# Minibinder mutations against a cyanobacterial acetyltransferase domain protein

The target is an acetyltransferase domain protein from Cyanobacteriota.

Target sequence: MNYFIRLAQSSDVEYLPAIEKAAAQRYLAYLPQLGLTPNQLQDIVSVDFLYQALRQHHLWVAVWPTVPPTIVGFIVVDRLPDGYFIIELDVLPTYGRRGIGSALIRQVLQSAWVQGLTTVTLTTFRHVPWTMPFYQRLGFEIVVPEDYTPNIRTIVDHEERHGFSRQVRAVMQCQILRLGPSLPPCSQS

Starting binder sequence: SDEDAAKAKEYFDQLEDYIEKGKKTDDPEKKQVYKAAEYLYNEFKKGNVSLEEAGIALDIVNDELDPDSQWDAGFSSSHSAAEDYFSENLR

Predicted starting complex, target first:
């Protein structure tokens, strides 16, 4: 049985909050190292935001081909002037280790390339053993504060006001033009 | 229930083993994961973490300690702050 990635449909959206909550459990044992409280794991993307992203073709789902099909992961983005910003990337923990997270990111990188965008940007935690290595294998690099664009700086400021300190969060970015004309170099590494 | 009690005992036994292993290791990456296991043990013991939550979190600890693990699933972190930015500043 093999999964596939597609743009979300309206009927998918109701299942995504539960996927985000389940995926957030990956951070539960690391809360002290992240400087977070349990309540901060309850902070999930709103359904209204997901419907808006769906209408803009900014929401992809991973589908496991059961009968009926099971949504097992999603990625949601929004636009910056020169690229995408990844808002959430979530995979059900029981479907981990299957390349689903990488496939969702590759779909975003492909979409950015087709549209002539130059970057894909995200923020993630510095101090857990898997997050930054995962994105680095996909061609993302840390962006130091001296290199922040104004939009990135404002996003970081919003995160700090919500308790996500710069000390525990990193900005990471993939440069689409370095991938060359054939698309999948981030997805290959 | 009896099944829940058996699961809880299994989880406690595994976490206690990881706490002991954490005292012996000098590997910084393993030490980080064993410290996460110790935190999970304490929160589960206090009742701050449900049986289901403990099971999911322990599975993730086990995967991080498995030398054959190639975990590459995407990861949730709450991005409510980033969502607020895009709702306010780009629309």
């Amino acid at each position: 049985m093999n999964y596939f990635i597609r743009l979300a449909q309206s009927s998918d959206v109701e299942y995504l909050p539960a996927i985000e909550k389940a995926a957030a459990q990956r951070y539960l044992a690391y809360l002290p190292q992240l400087g977070l409280t349990p309540n901060q794991l309850q902070d999930i993307v709103s359904v209204d935001f997901l419907y808006q992203a769906l209408r803009q073709h900014h929401l992809w789902v991973a589908v496991w081909p059961t009968v009926p099909p099971t949504i097992v992961g999603f990625i949601v983005v929004d636009r910056l002037p020169d690229g995408y910003f990844i808002i959430e990337l979530d995979v059900l923990p029981t479907y981990g280790r299957r390349g689903i997270g990488s496939a969702l990111i590759r779909q975003v990188l492909q979409s950015a390339w087709v549209q002539g965008l130059t970057t894909v940007t995200l923020t993630t935690f510095r101090h857990v053993p898997w997050t930054m290595p995962f994105y680095q294998r996909l061609g993302f690099e840390i962006v130091v504060p001296e290199d922040y664009t104004p939009n990135i700086r404002t996003i970081v400021d919003h995160e700090e006001r919500h308790g996500f300190s710069r000390q525990v969060r990193a900005v990471m970015q993939c440069q689409i033009l370095r991938l060359g004309p054939s698309l999948p170099p981030c997805s290959q590494s | 229930s009896d099944e829940d009690a058996a699961k809880a005992k299994e989880y406690f036994d595994q976490l206690e083993d990881y706490i002991e292993k954490g005292k012996k290791t000098d590997d910084p990456e393993k030490k980080q994961v064993y410290k996460a296991a110790e935190y999970l043990y304490n929160e589960f013991k206090k009742g701050n973490v449900s049986l289901e939550e403990a099971g999911i979190a322990l599975d993730i600890v086990n995967d991080e300690l498995d030398p054959d693990s190639q975990w590459d699933a995407g990861f949730s972190s709450s991005h409510s702050a980033a969502e607020d930015y895009f709702s306010e500043n780009l629309r």

Every structure described here, and every gain, loss or lack of change, is computed rather than measured.

## Trial 1: Ser87 to Ala

Binder Ser87, in helix 4, only grazes target Phe49. Would ordering Ser87 to Ala give me a better predicted binder than I have now?

Prediction: No, an equivalent one. Ala87 makes no lasting contact, suggesting that the hydroxyl contributes little. The starting design remains the running best.

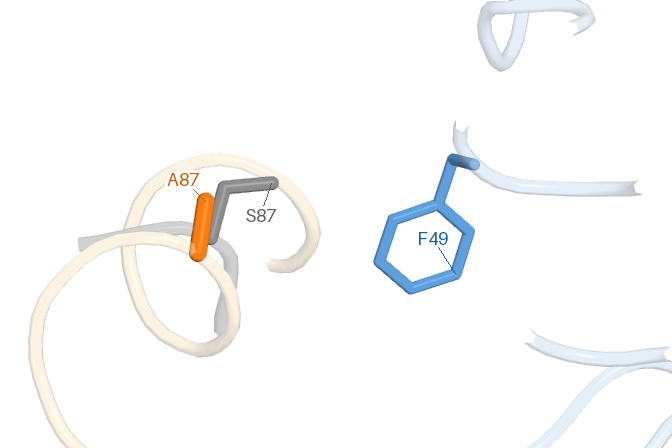
Ser87 to Ala beside target Phe49, with the old side chain in gray, the new one in orange and the target in blue. Only one of the repeated predictions is pictured each time, with dashes for its possible hydrogen bonds; only those that persist from model to model count as bonds in the text.

## Trial 2: Asp72 to Pro and Arg91 to Asn

In the binder's loops, Asp72 hydrogen-bonds to target Gly99 and Ser102, while Arg91 bonds to target Gln52 and Gln56 and forms a salt bridge with Asp78. Can you tell me if Asp72 to Pro with Arg91 to Asn compromises predicted binding?

Prediction: Yes, binding is compromised. Pro72 rests against target Phe134, and Asn91 has no steady partner. Lost polar contacts probably explain the decline, though either mutation could be responsible.

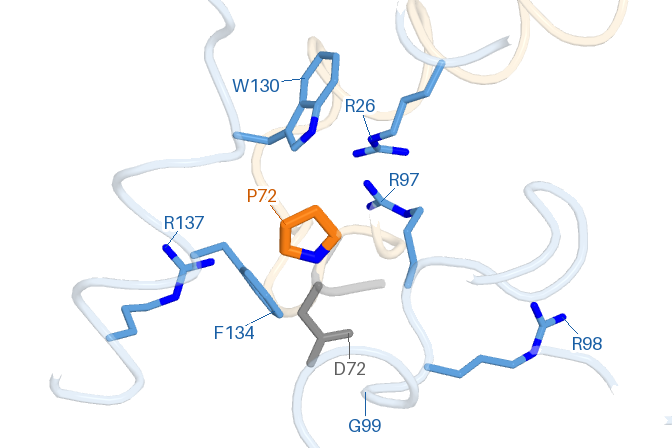
Asp72 to Pro near target Arg97, Gly99 and Phe134.

## Trial 3: Gln32 to Glu and Arg91 to Met

Binder Gln32, in helix 2, hydrogen-bonds to target Gln33 and His127, and binder Arg91 engages target Gln52, Gln56 and Asp78. Does Gln32 to Glu with Arg91 to Met improve predicted binding?

Prediction: No, it makes binding worse. Glu32 keeps only its backbone bond to target Gln33, and Met91 disengages. Both pairs that remove Arg91 fare worse, which implicates it without isolating it.

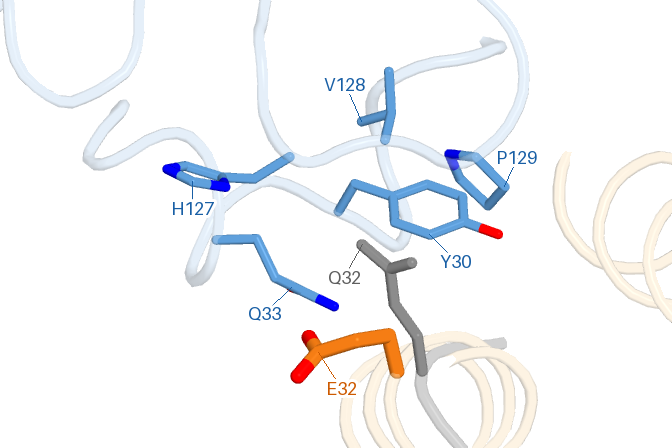
Gln32 to Glu near target Tyr30, Gln33 and His127.

## Trial 4: Glu88 to Asp

Binder Glu88, in helix 4, hydrogen-bonds to target His158. Should I expect a better binder if I order Glu88 to Asp?

Prediction: No, an equivalent one. The shorter acid loses that bond, which therefore appears dispensable.

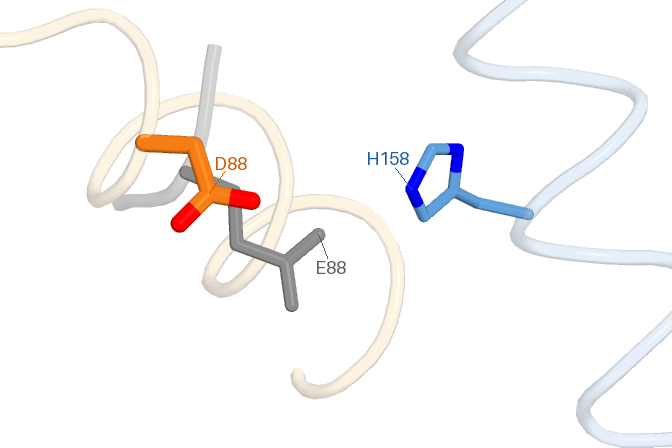
Glu88 to Asp beside target His158.

## Trial 5: Ser80 to His

Binder Ser80, in helix 4, hydrogen-bonds to target Asp43. Is Ser80 to His expected to compromise binding?

Prediction: No, binding is intact. His80 lies against target Asp43 and Ile44 and bonds to their backbones. The site seems to have room for a ring without rewarding it.

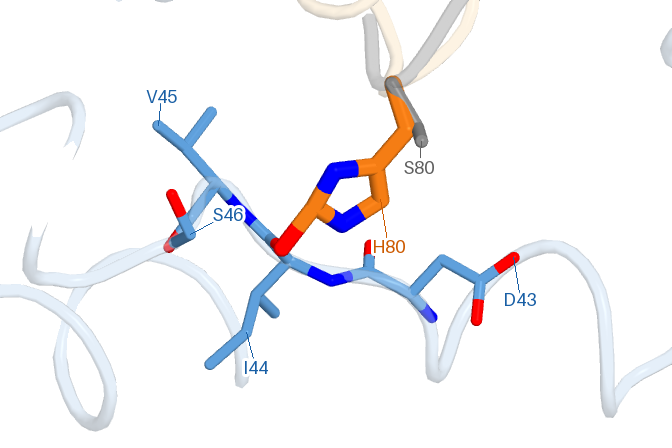
Ser80 to His beside target Asp43 and Ile44.

## Trial 6: Val33 to Ile

Binder Val33, in helix 2, brushes target Tyr30 and Pro129. Does Val33 to Ile improve modelled binding?

Prediction: No, it's roughly neutral. Ile33 meets the same residues just as lightly, so one extra carbon probably buries little more surface.

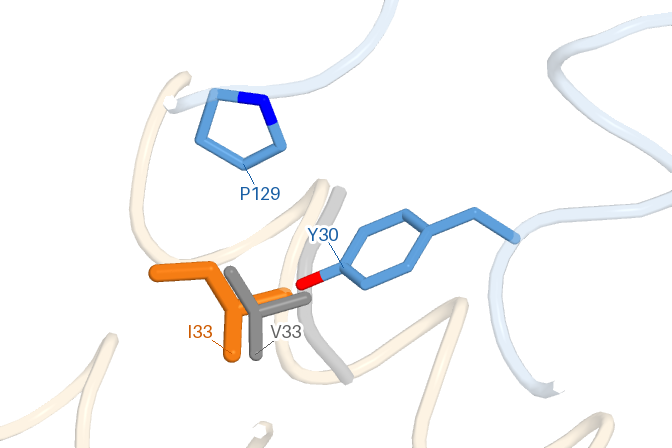
Val33 to Ile near target Tyr30 and Pro129.

## Trial 7: Ala36 to Leu

Binder Ala36, in helix 2, sits against target Ala29 and Tyr30. Would ordering Ala36 to Leu give me a better predicted binder?

Prediction: No, a far worse one. The binder can no longer be placed reliably on the target, so its contacts are unknown. Leucine plausibly overfills a space suited to a methyl group.

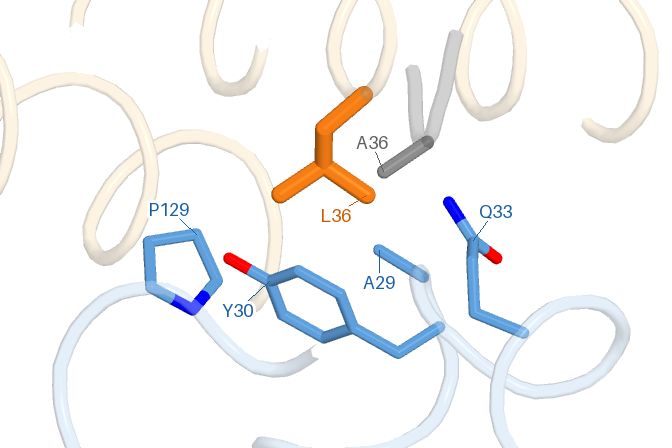
Ala36 to Leu with target Ala29, Tyr30 and Gln33.

## Trial 8: Tyr39 to Lys and Glu83 to Ser

Binder Tyr39, in helix 2, covers target Ala29 and Pro32. Binder Glu83, in helix 4, lies against target Val45 and Phe49 and hydrogen-bonds to Ser46. Can you tell me if Tyr39 to Lys with Glu83 to Ser compromises predicted binding?

Prediction: Yes, severely, and no dependable bound arrangement emerges. Replacing an aromatic ring with a charge while shortening the acid may disrupt two patches at once, but the effects cannot be separated.

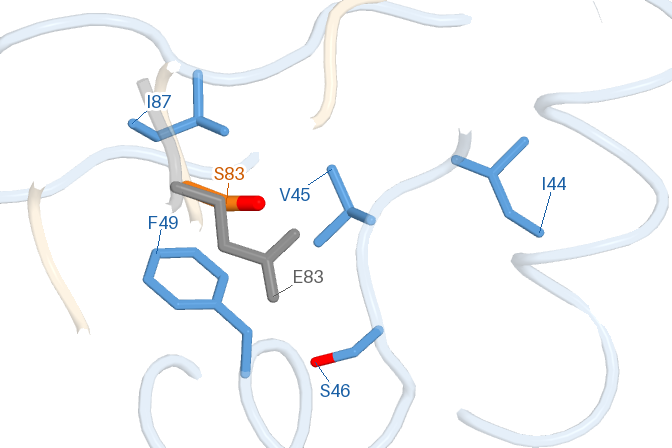
Glu83 to Ser with target Val45, Ser46 and Phe49.

## Trial 9: Ala81 to Glu

Binder Ala81, in helix 4, nestles against target His158, Glu159 and His162. Does Ala81 to Glu improve predicted binding?

Prediction: No, it's roughly neutral. Glu81 contacts target Glu159, His162 and Phe164 but brings its negative charge close to target Asp43. Repulsion may offset any benefit from the longer side chain.

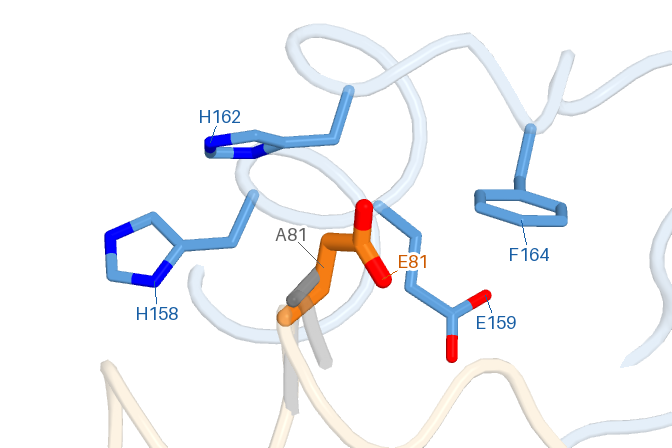
Ala81 to Glu among target His158, Glu159, His162 and Phe164.

## Trial 10: Asp84 to Glu

Binder Asp84, in helix 4, hydrogen-bonds to target His162. Should I expect a better binder from ordering Asp84 to Glu?

Prediction: No, an equivalent one. Glu84 keeps the bond, so either acid seems able to reach the histidine.

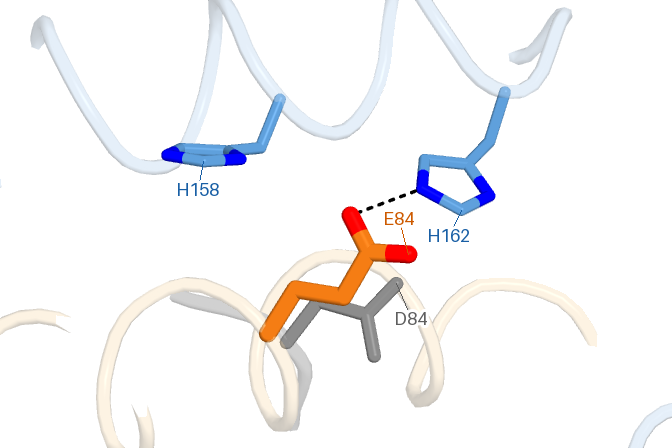
Asp84 to Glu beside target His158 and His162.

## Trial 11: Val49 to Gln and Asn89 to Gln

Binder Val49, in a loop, leans on target Leu28, while binder Asn89, in helix 4, skims target Thr154 and His158. Is Val49 to Gln with Asn89 to Gln expected to compromise binding?

Prediction: Yes, binding is compromised, and the binder's placement becomes uncertain. A polar amide beside target Leu28 is a plausible cause, although neither mutation is tested alone. The starting design is still the running best.

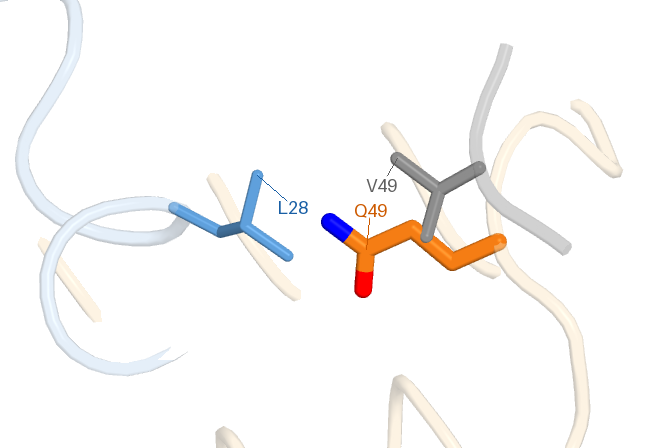
Val49 to Gln with target Leu28.

## Trial 12: Glu64 to Gly and His79 to Ser

Binder Glu64, in helix 3, presses on target Pro129 and Trp130. Binder His79, in helix 4, touches target Glu88 and bonds to it through its own backbone. Does Glu64 to Gly with His79 to Ser improve predicted binding?

Prediction: Yes, greatly, and both mutations enter the running best. Ser79 hydrogen-bonds to target Glu20, Glu88 and Asp43 and tucks against Ile44 and Val45, while binder Gly64 only grazes target Pro129. A small hydroxyl may fit the acidic cluster better than a ring, and removing a charge from nonpolar surroundings may also help. Neither mutation can be credited alone.

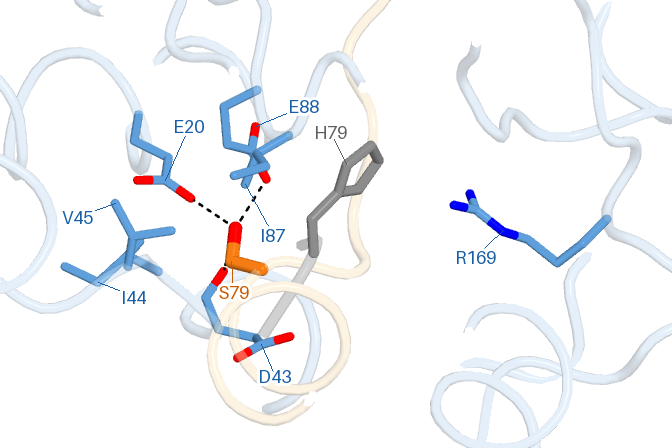
His79 to Ser among target Glu20, Asp43, Ile44 and Glu88.

## Trial 13: Val33 to Ile and Phe75 to Val

In the running best, Val33 brushes target Tyr30 and Pro129, and the binder's loop residue Phe75 contacts target Ala24 and Tyr27. Would ordering Val33 to Ile with Phe75 to Val give me a better predicted binder?

Prediction: No, a worse one. Ile33 settles on target Pro129. Val75 meets target Thr131 and Tyr135 and makes a backbone bond with Leu89. Since Val33 to Ile is neutral in the starting design, losing the large aromatic ring is the likelier cause.

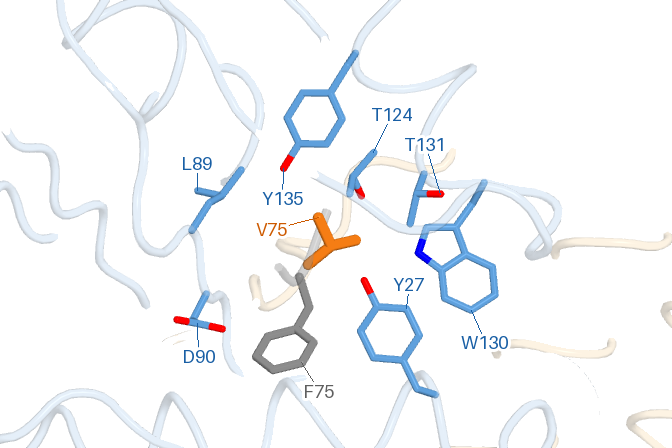
Phe75 to Val among target Tyr27, Leu89, Thr131 and Tyr135.

## Trial 14: Trp71 to Ala

Binder Trp71, in a loop, lies against target Pro129 and Trp130, and its backbone bonds to target Arg137. Can you tell me if Trp71 to Ala compromises predicted binding?

Prediction: No, binding is intact. Ala71 still touches target Trp130, and the bulky indole appears to add little overall. The running best keeps Trp71.

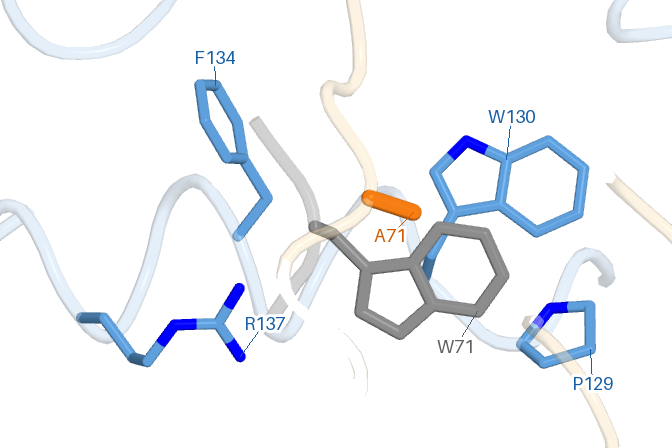
Trp71 to Ala near target Pro129, Trp130 and Arg137.

## Trial 15: Ile60 to Gly

Binder Ile60, in helix 3, rests on target Arg26 and Trp130. Does Ile60 to Gly improve modelled binding?

Prediction: Yes, and the mutation joins the running best. The Gly60 backbone hydrogen-bonds to target Tyr30 and Trp130. Binder Tyr39 also gains contact with target Leu28, and binder Glu53 with target Gln25. Removing the side chain probably lets the helices settle closer to the target.

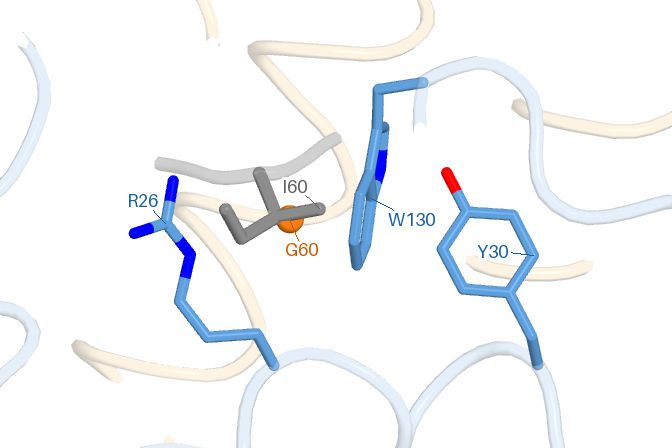
Ile60 to Gly beside target Arg26, Tyr30 and Trp130.

## Trial 16: Gly64 to Ile and Phe75 to Pro

Binder Gly64 lightly touches target Tyr30, Pro129 and Trp130. Binder Phe75 now sits among target Tyr27, Leu89 and Tyr135, sharing a backbone hydrogen bond with Leu89. Should I expect a better binder from ordering Gly64 to Ile with Phe75 to Pro?

Prediction: No, a worse one. Ile64 contacts target Pro129, while binder Pro75 meets target Ala23, Ala24 and Tyr27 and loses the Leu89 bond. Proline lacks both an aromatic ring and a backbone NH, and isoleucine may crowd helix 3, so either could be responsible.

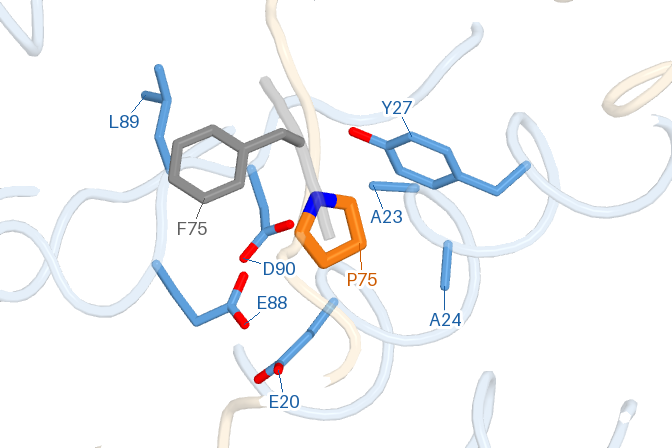
Phe75 to Pro among target Ala23, Ala24, Tyr27 and Leu89.

## Trial 17: Asp63 to Asn and Gln70 to Met

Binder Asp63, in helix 3, forms salt bridges with target Arg26 and Arg97 and touches Trp130. Binder Gln70, in a loop, skims target Arg97. Is Asp63 to Asn with Gln70 to Met expected to compromise binding?

Prediction: No, binding is intact, and the running best is unchanged. Asn63 hydrogen-bonds to target Arg97. Met70 lies on target Trp130, and its backbone bonds to target Arg137. These contacts may compensate for the lost salt bridges.

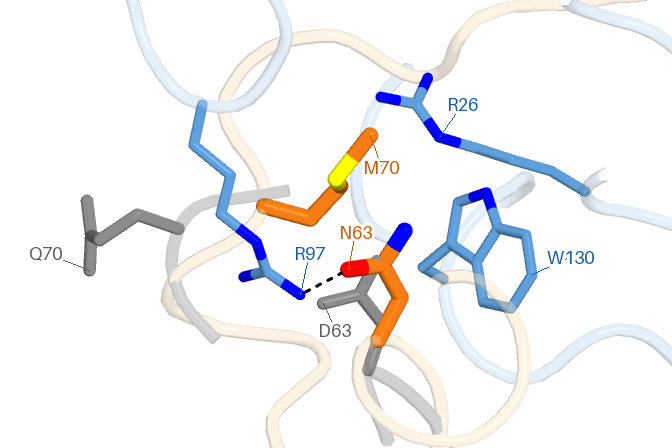
Asp63 to Asn and Gln70 to Met near target Arg26, Arg97 and Trp130.

## The overall best design

The best design comes from trial 15 and carries Ile60 to Gly, Glu64 to Gly and His79 to Ser. It is predicted to bind far better than the start, with a confidently modelled interface.

Final binder sequence: SDEDAAKAKEYFDQLEDYIEKGKKTDDPEKKQVYKAAEYLYNEFKKGNVSLEEAGIALDGVNDGLDPDSQWDAGFSSSSSAAEDYFSENLR

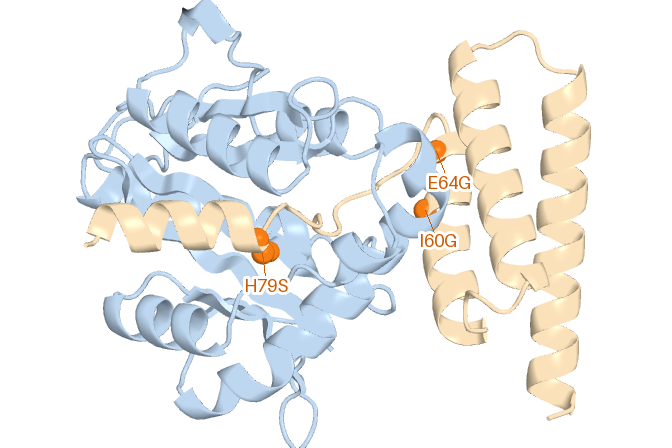
The final complex, with the target in pale blue, the binder in pale orange and the mutated positions 60, 64 and 79 as orange spheres.

## What this target wants from a binder

The predictions favor small residues where the binder approaches closely: Ala36 against target Ala29 and Tyr30, and Gly60 against target Tyr30 and Trp130. They also favor Gly64 and Ser79 as a pair, with the serine hydroxyl among the target's acidic residues.

In the binder's loop, the models prefer aromatic Phe75 near target Tyr27 and Tyr135. Paired mutations give more tentative support to keeping binder Tyr39 and Val49 for nonpolar contact, and Gln32, Asp72 and Glu83 for hydrogen bonds. Binder Arg91 may matter in the starting design, but it is not among the final contacts. Binder Tyr85 and Phe86 supply aromatic contacts from helix 4, though neither is varied.

The predictions argue against leucine at binder position 36 and, less directly, against valine or proline at 75 and against stripping those nonpolar and hydrogen-bonding groups. The single mutations tried at binder positions 33, 71, 80, 81, 84, 87 and 88 are tolerated but bring no computed gain.